# Editing an antibody Fv against the toxin RelE

The target was RelE, the toxin of a bacterial toxin–antitoxin addiction module. The site combined a lysine-rich helical face with neighbouring strands, including the N-terminal strand. All structures and outcomes were computational predictions, not measurements.

Target sequence: MYEAVFSNEFKKQLKKLKKKDKSMYERLEKKIKNILIEPSHFKHLRNVLKDEQRTQLGPFVLRFKVSENRIYFITFRHHDFAY

Starting Fv: VH: EVQLVESGGGLVQPGGSLRLSCAASGFTLSSYYIHWVRQAPGKGLEWVASIWVGEGDTYYADSVKGRFTISADTSKNTAYLQMNSLRAEDTAVYYCARSQGLNFAYWGQGTLVTVSS VL: DIQMTQSPSSLSASVGDRVTITCRASQRVSDSDDVAWYQQKPGKAPKLLIYSTSKLYSGVPSRFSGSRSGTDFTLTISSLQPEDFATYYCQQDSIELPGTFGQGTKVEIK

The two are predicted to dock like this:
Amino acid sequence: MYEAVFSNEFKKQLKKLKKKDKSMYERLEKKIKNILIEPSHFKHLRNVLKDEQRTQLGPFVLRFKVSENRIYFITFRHHDFAY
Amino acid sequence: EVQLVESGGGLVQPGGSLRLSCAASGFTLSSYYIHWVRQAPGKGLEWVASIWVGEGDTYYADSVKGRFTISADTSKNTAYLQMNSLRAEDTAVYYCARSQGLNFAYWGQGTLVTVSS
Amino acid sequence: DIQMTQSPSSLSASVGDRVTITCRASQRVSDSDDVAWYQQKPGKAPKLLIYSTSKLYSGVPSRFSGSRSGTDFTLTISSLQPEDFATYYCQQDSIELPGTFGQGTKVEIK
């Protein structure tokens, strides 16, 4: 299982989501846990952006990067603003 | 082999200060979270603080926020817990731990801190 | 914050007995909520037994198992061994901050 590291922006997004949309927060939490167990399952959603991977959760895009023993979670944004 | 060794515990008066050390071996400290977890005599486990050395991210339990500071020295592969304004309720065995994912897979043996007049 | 309450607080059992320990969340939790279980012997650090509610940590004997029903999480020891007398703690999994520990359950051998 990989270590989870959160960007400062991602931490703010989590706090906001937990307050305003607990159902989506719980879905995101489950997705994060699954990524930590087996990140290679999500490689097919990989973008040409350097070393970054993406997955969708409803209208949102979760951006993350896998490195050695850790996964760096970058942003969780509506797909219109995910880049 | 992953090992964590705490040191620096002892007897200190209320309002005093103490610095704990967590010497790591068998892994590079900067690649992991290090946590402090304490256990008051006859009581359960309480998370205290965490650090991700690579990004400098630190986290504290509300009970210690503003009084305790977690830090690390990567050249010594050692984490620290600076404890200021100590109170009787801070009396505990202090463990350092390394996570594996979301849980504490590796623990040191603990160091006792006693806050008493 | 979800509070984790363990029951019983202590129990006595014989070698070979089936032992169950329950950790209850203070309010309904989502299907994605998980707990970890730790074993602690006197004077020793805790050891991780179970993660993600039901997964055995490396090197943990298969007599240990974890399960969930609603807000109740259960640790089971299928056949208690002499080395299993200890205090057991559950911990709520959390992606942001380390989760809350239960207060512990002491298992004593008769």
């Amino acid at each position: 299982m990989y270590e989870a590291v959160f960007s400062n922006e991602f931490k703010k997004q989590l706090k906001k989501l937990k307050k305003k949309d607990k159902s989506m927060y719980e879905r995101l939490e489950k997705k994060i846990k699954n990524i930590l167990i087996e990140p290679s399952h999500f490689k097919h959603l990989r973008n040409v952006l350097k070393d970054e991977q993406r997955t969708q959760l409803g209208p949102f895009v979760l951006r993350f990067k896998v490195s050695e023993n850790r996964i760096y979670f970058i942003t969780f944004r509506h797909h219109d603003f995910a880049y | 082999e992953v090992q964590l060794v705490e040191s620096g515990g002892g007897l200190v008066q209320p309002g005093g200060s103490l610095r704990l050390s967590c010497a790591a071996s068998g892994f590079t400290l900067s690649s992991y979270y290090i946590h402090w977890v304490r256990q008051a005599p006859g009581k359960g486990l309480e998370w205290v603080a965490s650090i991700w050395v690579g990004e400098g991210d630190t986290y504290y339990a509300d009970s210690v926020k503003g009084r305790f500071t977690i830090s690390a020295d990567t050249s010594k592969n050692t984490a620290y817990l600076q404890m200021n304004s100590l109170r009787a309720e801070d009396t505990a065995v202090y463990y350092c731990a390394r996570s594996q994912g979301l849980n504490f897979a590796y623990w040191g043996q603990g160091t006792l801190v006693t806050v008493s007049s | 914050d979800i509070q984790m309450t363990q029951s019983p607080s202590s129990l006595s059992a014989s070698v070979g007995d089936r032992v169950t320990i329950t950790c209850r969340a203070s309010q309904r939790v989502s299907d994605s909520d998980d707990v970890a279980w730790y074993q602690q012997k006197p004077g020793k650090a805790p050891k991780l037994l179970i993660y993600s509610t039901s997964k055995l940590y490396s090197g943990v004997p298969s007599r240990f198992s974890g399960s969930r029903s609603g807000t109740d999480f259960t640790l089971t020891i299928s056949s208690l061994q002499p080395e299993d007398f200890a205090t057991y703690y559950c911990q709520q999994d959390s992606i942001e901050l380390p989760g809350t520990f239960g207060q512990g359950t002491k298992v004593e051998i008769k």

Binder residues carry the prefix H: (heavy) or L: (light), and target residues carry none. Numbering is sequential along each chain rather than following an antibody scheme. Each trial was made on, and compared with, the best design so far, called the template.

## Around the N-terminal strand

Trial 1 introduced L:S52D in CDR-L2, where the serine grazed M1. The edit was predicted to be very detrimental to binding, and no reliable pose was obtained. A carboxylate may have been poorly accommodated beside the nonpolar M1 and I37.

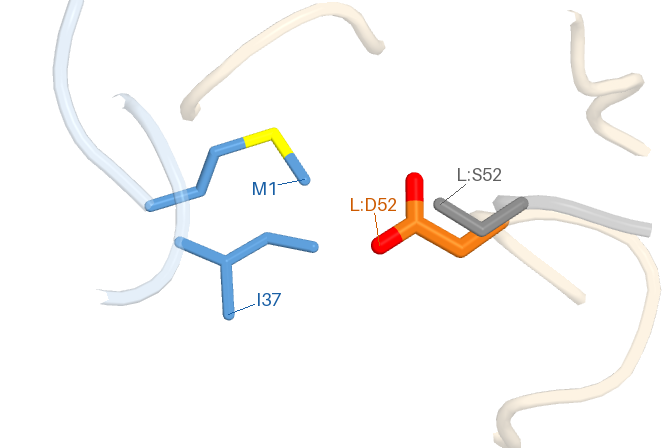
L:S52D laid onto the template's pose near M1 and I37, with the old side chain gray, the new one orange and target residues blue. Only one of the repeated predictions is pictured each time, with dashes for its possible hydrogen bonds; only those that persist from model to model count as bonds in the text.

Trial 2 made H:Y33H in CDR-H1, where the tyrosine packed against A4 and hydrogen-bonded to its backbone. After this edit, the binder was predicted to bind about as before. The histidine bonded to E3 instead, apparently an even exchange, and the starting design remained the template.

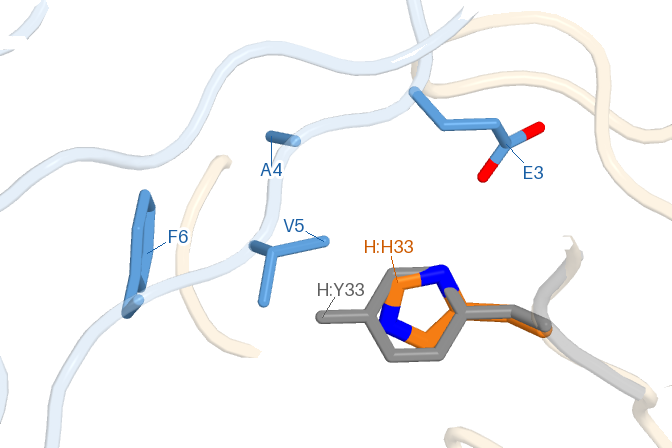
H:Y33H beside E3, A4, V5 and F6.

## The helical face and the strand edge

Trial 3 combined L:S32Q+L:E96M. The CDR-L1 serine lay against K30 and made a backbone hydrogen bond with K33. The CDR-L3 glutamate packed on L14 and Y25, formed a salt bridge with K18 and hydrogen-bonded to Y25. For this variant, predicted affinity fell. The pose was uncertain, and the effects of a longer side chain at one site and a lost charge at the other could not be separated.

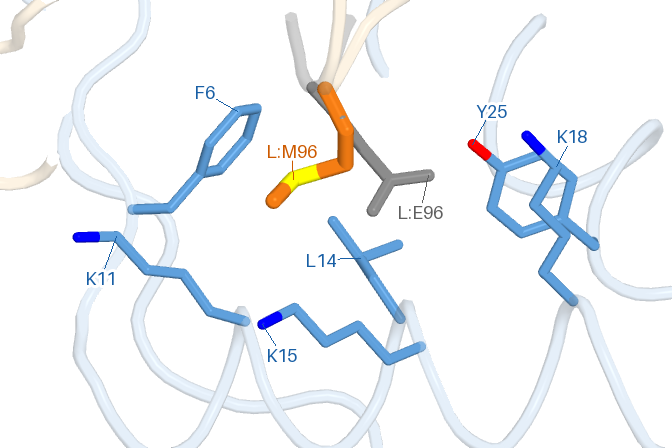
L:E96M with L14, K18, Y25 and neighbouring residues.

Trial 4 placed H:S31P in CDR-H1, where the serine made a backbone hydrogen bond with N69. With proline, the binder was expected to bind less tightly, and no dependable pose emerged. Proline restricts the backbone and lacks an amide hydrogen, so it may have disturbed the loop.

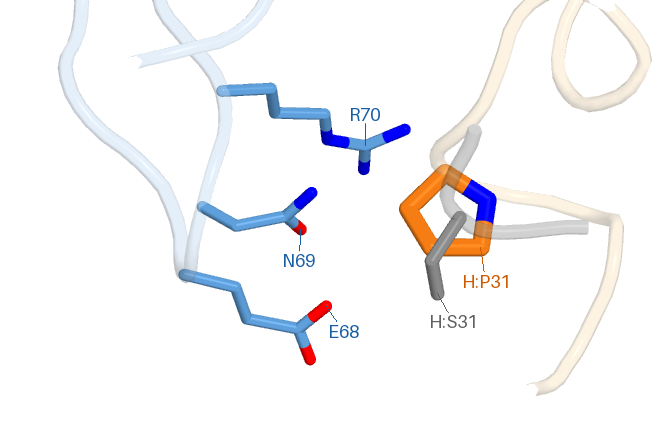
H:S31P near E68, N69 and R70.

Trial 5 paired H:L102I+L:I95F. The CDR-H3 leucine rested on K33, and the CDR-L3 isoleucine on E29, I32 and K33. Predicted binding deteriorated sharply, and the complex could not be modelled with confidence. Both edits preserved hydrophobicity, suggesting that shape mattered at one or both positions.

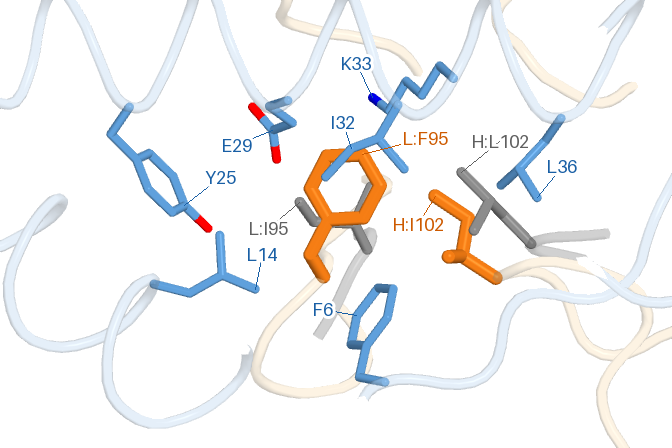
H:L102I+L:I95F with Y25, E29, I32, K33 and L36.

Trial 6 combined H:Y33F+H:D57S+L:D33E. The tyrosine bonded to the A4 backbone, H:D57 in CDR-H2 formed a salt bridge with K11, and L:D33 in CDR-L1 sat near the like-charged E29. The combination was predicted to be very harmful to binding and gave no reliable pose. It removed a hydroxyl and a favorable charge while retaining an acid near E29, any of which could have contributed.

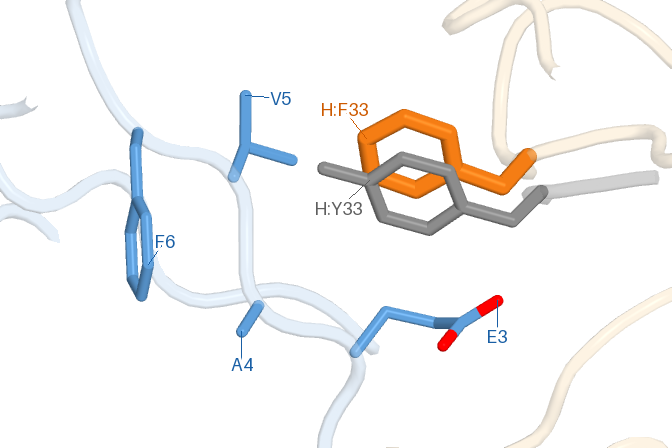
H:Y33F beside E3, A4, V5 and F6.

Trial 7 tested L:E96F alone, replacing the glutamate that engaged L14, K18 and Y25. After the edit, the binder was predicted to bind more loosely. The phenylalanine packed on F6, K11 and L14, but this bulky ring apparently did not compensate for the polar contacts it gave up.

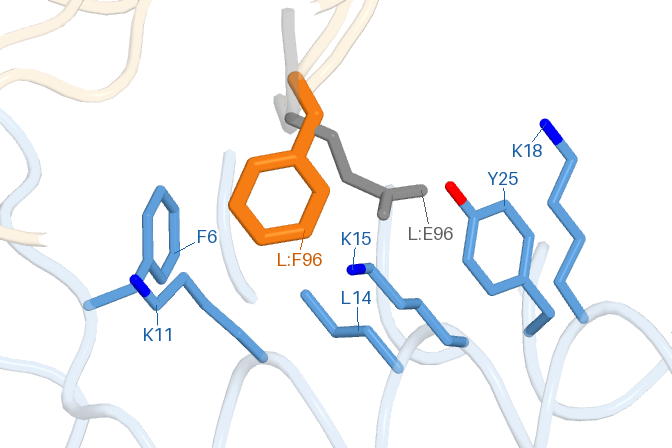
L:E96F with F6, K11, L14, K18 and Y25.

## Contacts near R70 and K33

Trial 8 combined H:W52F+H:Y59D+H:S99R. In CDR-H2, the tryptophan packed on V5 and R70, and the tyrosine hydrogen-bonded to K11; in CDR-H3, the serine bonded to E3. Predicted affinity stayed roughly level. H:F52 kept only the V5 contact, H:D59 formed a salt bridge with K11, and H:R99 scarcely reached E3. L:I95 gained packing on F6, while the hydrogen bonds from H:Y33 to A4 and H:G101 to E3 disappeared. Gains and losses may have cancelled, and the edits were not kept.

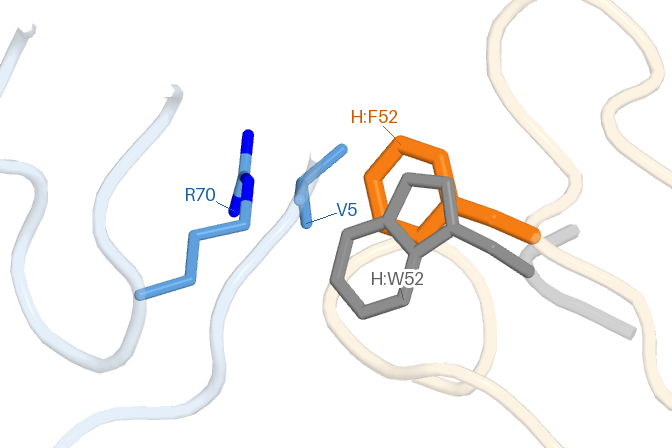
H:W52F beside V5 and R70.

Trial 9 made L:I95V, shortening the side chain that lay against E29, I32 and K33. With valine, the binder was expected to bind much less tightly, and no trustworthy pose resulted. So large a response to removing one carbon suggested that isoleucine filled this hollow closely.

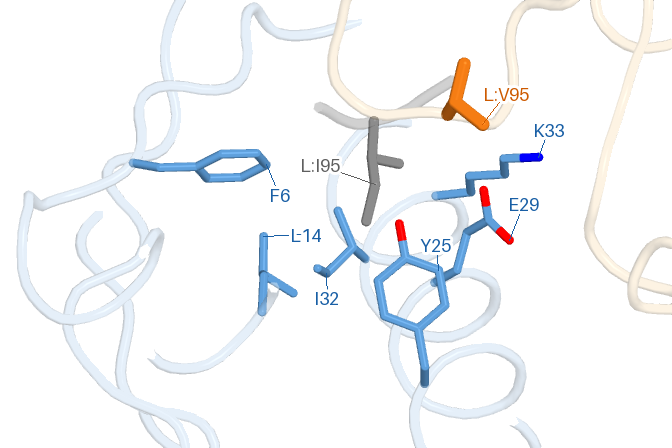
L:I95V laid onto the template's pose near F6, L14, Y25, E29, I32 and K33.

Trial 10 paired H:S31D+L:D34T. The serine made its backbone bond with N69, and the CDR-L1 aspartate formed a salt bridge with K33. Predicted binding improved, and the variant became the template. H:D31 packed against R70 and formed a salt bridge with it, despite lying near E68, while L:T34 held K33 through a hydrogen bond. L:K55 gained packing on I37, and L:I95 on L14. The new charge pair plausibly helped, although neither edit was tested alone.

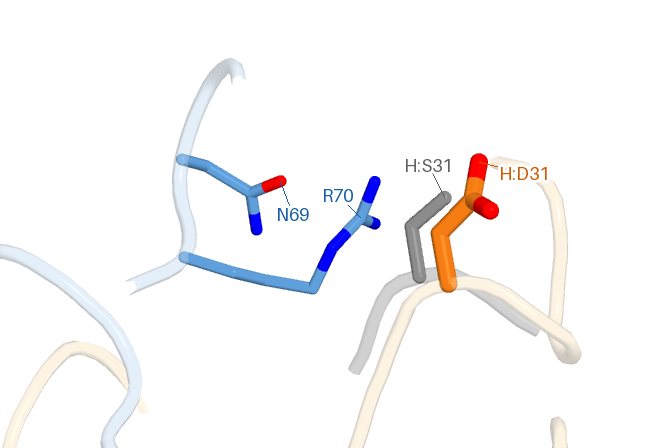
H:S31D beside N69 and R70.

## The region of M1 and I37

Trial 11 introduced H:D57W+H:G101F. The aspartate paired with K11, and the CDR-H3 glycine only brushed M1, Y2 and E3. These edits were predicted to be detrimental to binding. H:W57 packed on F6, S7 and N8, while H:F101 packed on M1, K33, L36 and I37 and made a backbone hydrogen bond with Y2. H:Y59 and L:Y57 gained packing on K11 and M1, respectively. However, the K11 salt bridge, the H:Y33 bond to A4 and the L:I95 contact with K33 were lost, and these losses may have outweighed the added packing.

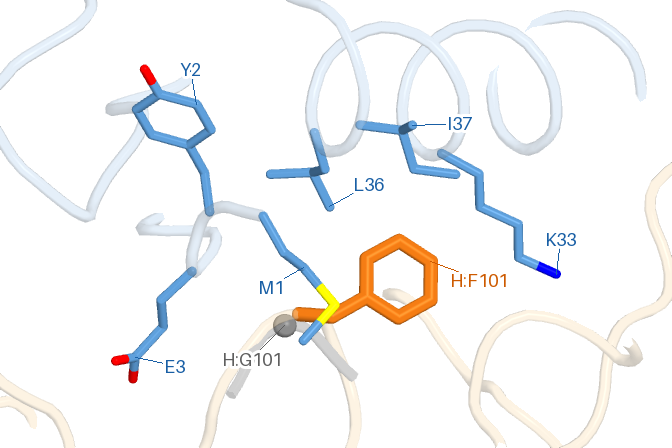
H:G101F with M1, Y2, E3, K33, L36 and I37.

Trial 12 made H:Q100K in CDR-H3, where the glutamine rested on M1. After this edit, the binder was predicted to bind far more loosely, and its placement was uncertain. A positive charge may have been unfavorable near the target's N-terminus and R70, although the glutamine's contacts did not establish a cause.

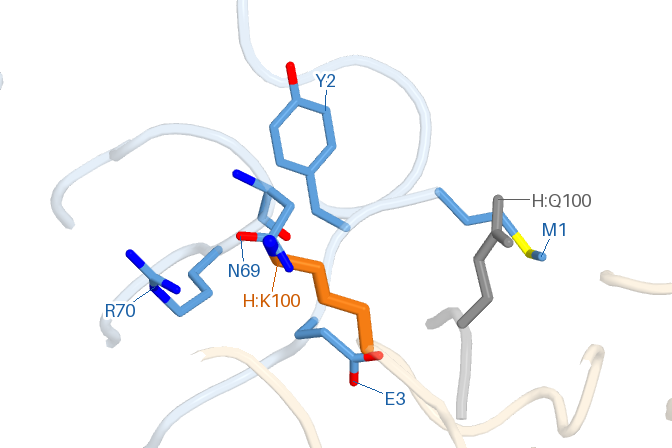
H:Q100K laid onto the template's pose near M1, Y2, E3, N69 and R70.

Trial 13 combined L:T34M+L:S52D. The threonine hydrogen-bonded to K33, and the serine now lay at the edge of I37. Predicted affinity fell steeply, with no reliable pose. Methionine could not supply the threonine's hydroxyl, but L:S52D had been damaging alone in trial 1 and might have accounted for the result.

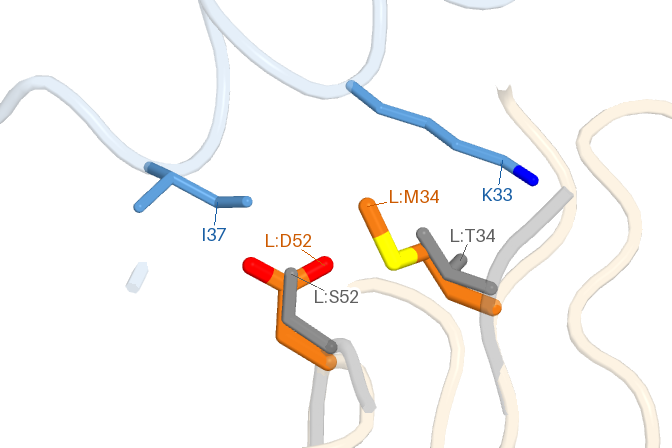
L:T34M+L:S52D near K33 and I37.

## The strands and the helical groove

Trial 14 revisited H:Y33H, again replacing a tyrosine bonded to the A4 backbone. With histidine, the binder was expected to bind more tightly, and this variant became the template. H:H33 bonded to E3, as in trial 2, so that contact alone did not explain the different outcome. The benefit may have depended on the H:S31D+L:D34T background.

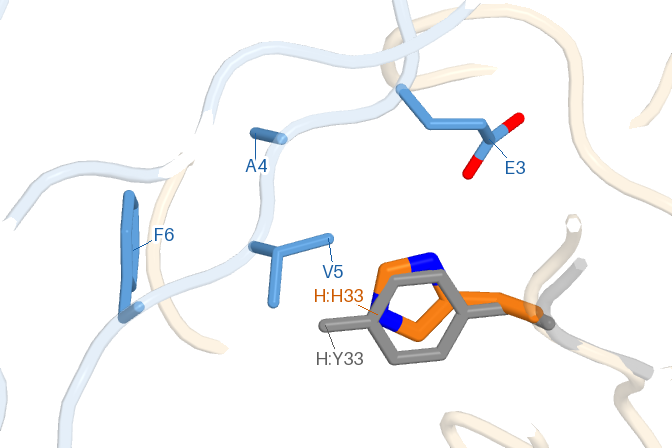
H:Y33H beside E3, A4, V5 and F6.

Trial 15 combined H:W52Y+L:D93E+L:E96L. The tryptophan packed on V5 and R70, the CDR-L3 aspartate made only marginal contact with E29 and K33, and the glutamate engaged L14, K18 and Y25. Predicted binding improved, and the edits were kept. H:Y52 retained V5 and hydrogen-bonded to R70, L:E93 made a backbone hydrogen bond with K33, and L:L96 packed on L14 and K15. L:I95 gained Y25 and lost K33, while L:R28 came near the like-charged K22. The K18 salt bridge was thus dispensable in this combination. Leucine may have fitted better than phenylalanine, or the accompanying edits may have supplied the gain.

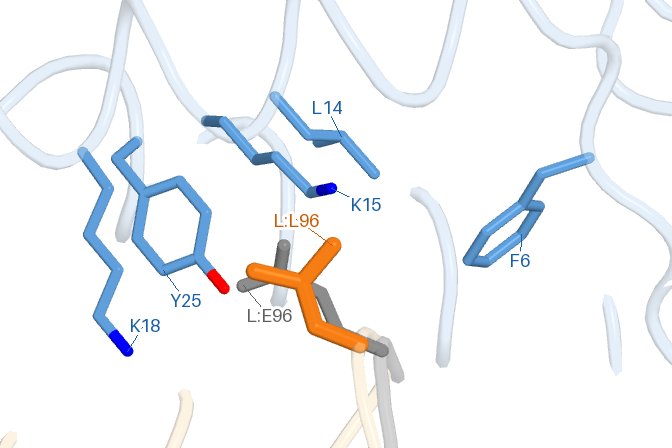
L:E96L with F6, L14, K15, K18 and Y25.

## The resulting interface

The best design came from trial 15 and carried H:S31D+H:Y33H+H:W52Y+L:D34T+L:D93E+L:E96L. It was predicted to bind far better than the starting Fv, with moderate confidence in the modelled interface.

Final Fv: VH: EVQLVESGGGLVQPGGSLRLSCAASGFTLSDYHIHWVRQAPGKGLEWVASIYVGEGDTYYADSVKGRFTISADTSKNTAYLQMNSLRAEDTAVYYCARSQGLNFAYWGQGTLVTVSS VL: DIQMTQSPSSLSASVGDRVTITCRASQRVSDSDTVAWYQQKPGKAPKLLIYSTSKLYSGVPSRFSGSRSGTDFTLTISSLQPEDFATYYCQQESILLPGTFGQGTKVEIK

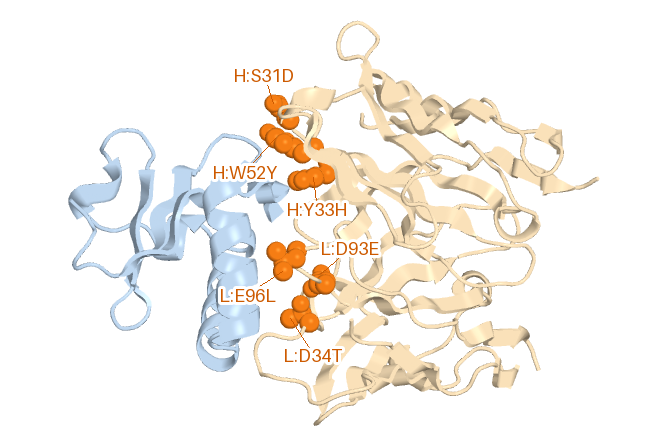
The final complex, with the target pale blue, the binder pale orange and side chains that differ from the start shown as orange spheres.

Along the strands, the predictions favored polar partners: histidine at H:33 and serine at H:99 for E3, and aspartate at H:31 and tyrosine at H:52 for R70. Neutral H:Q100 and small H:G101 lay along the N-terminal backbone. On the helical face, they favored aliphatic packing, with L:I95 among F6, L14, Y25, E29 and I32, L:L96 on L14 and K15, and H:L102 on K33 and L36. Hydrogen bonds from L:T34 and L:E93 held K33, while H:D57 and H:Y59 engaged K11. Several of these preferences rested on combined edits or on contacts alone.

The predictions argued most directly against aspartate at L:52, lysine at H:100, valine at L:95, proline at H:31 and phenylalanine at L:96. Variants that removed the acid at H:57 or added large aromatic rings also fared worse, though usually alongside other edits. Overall, the modelled site favored closely fitted side chains and well-placed polar groups over added bulk.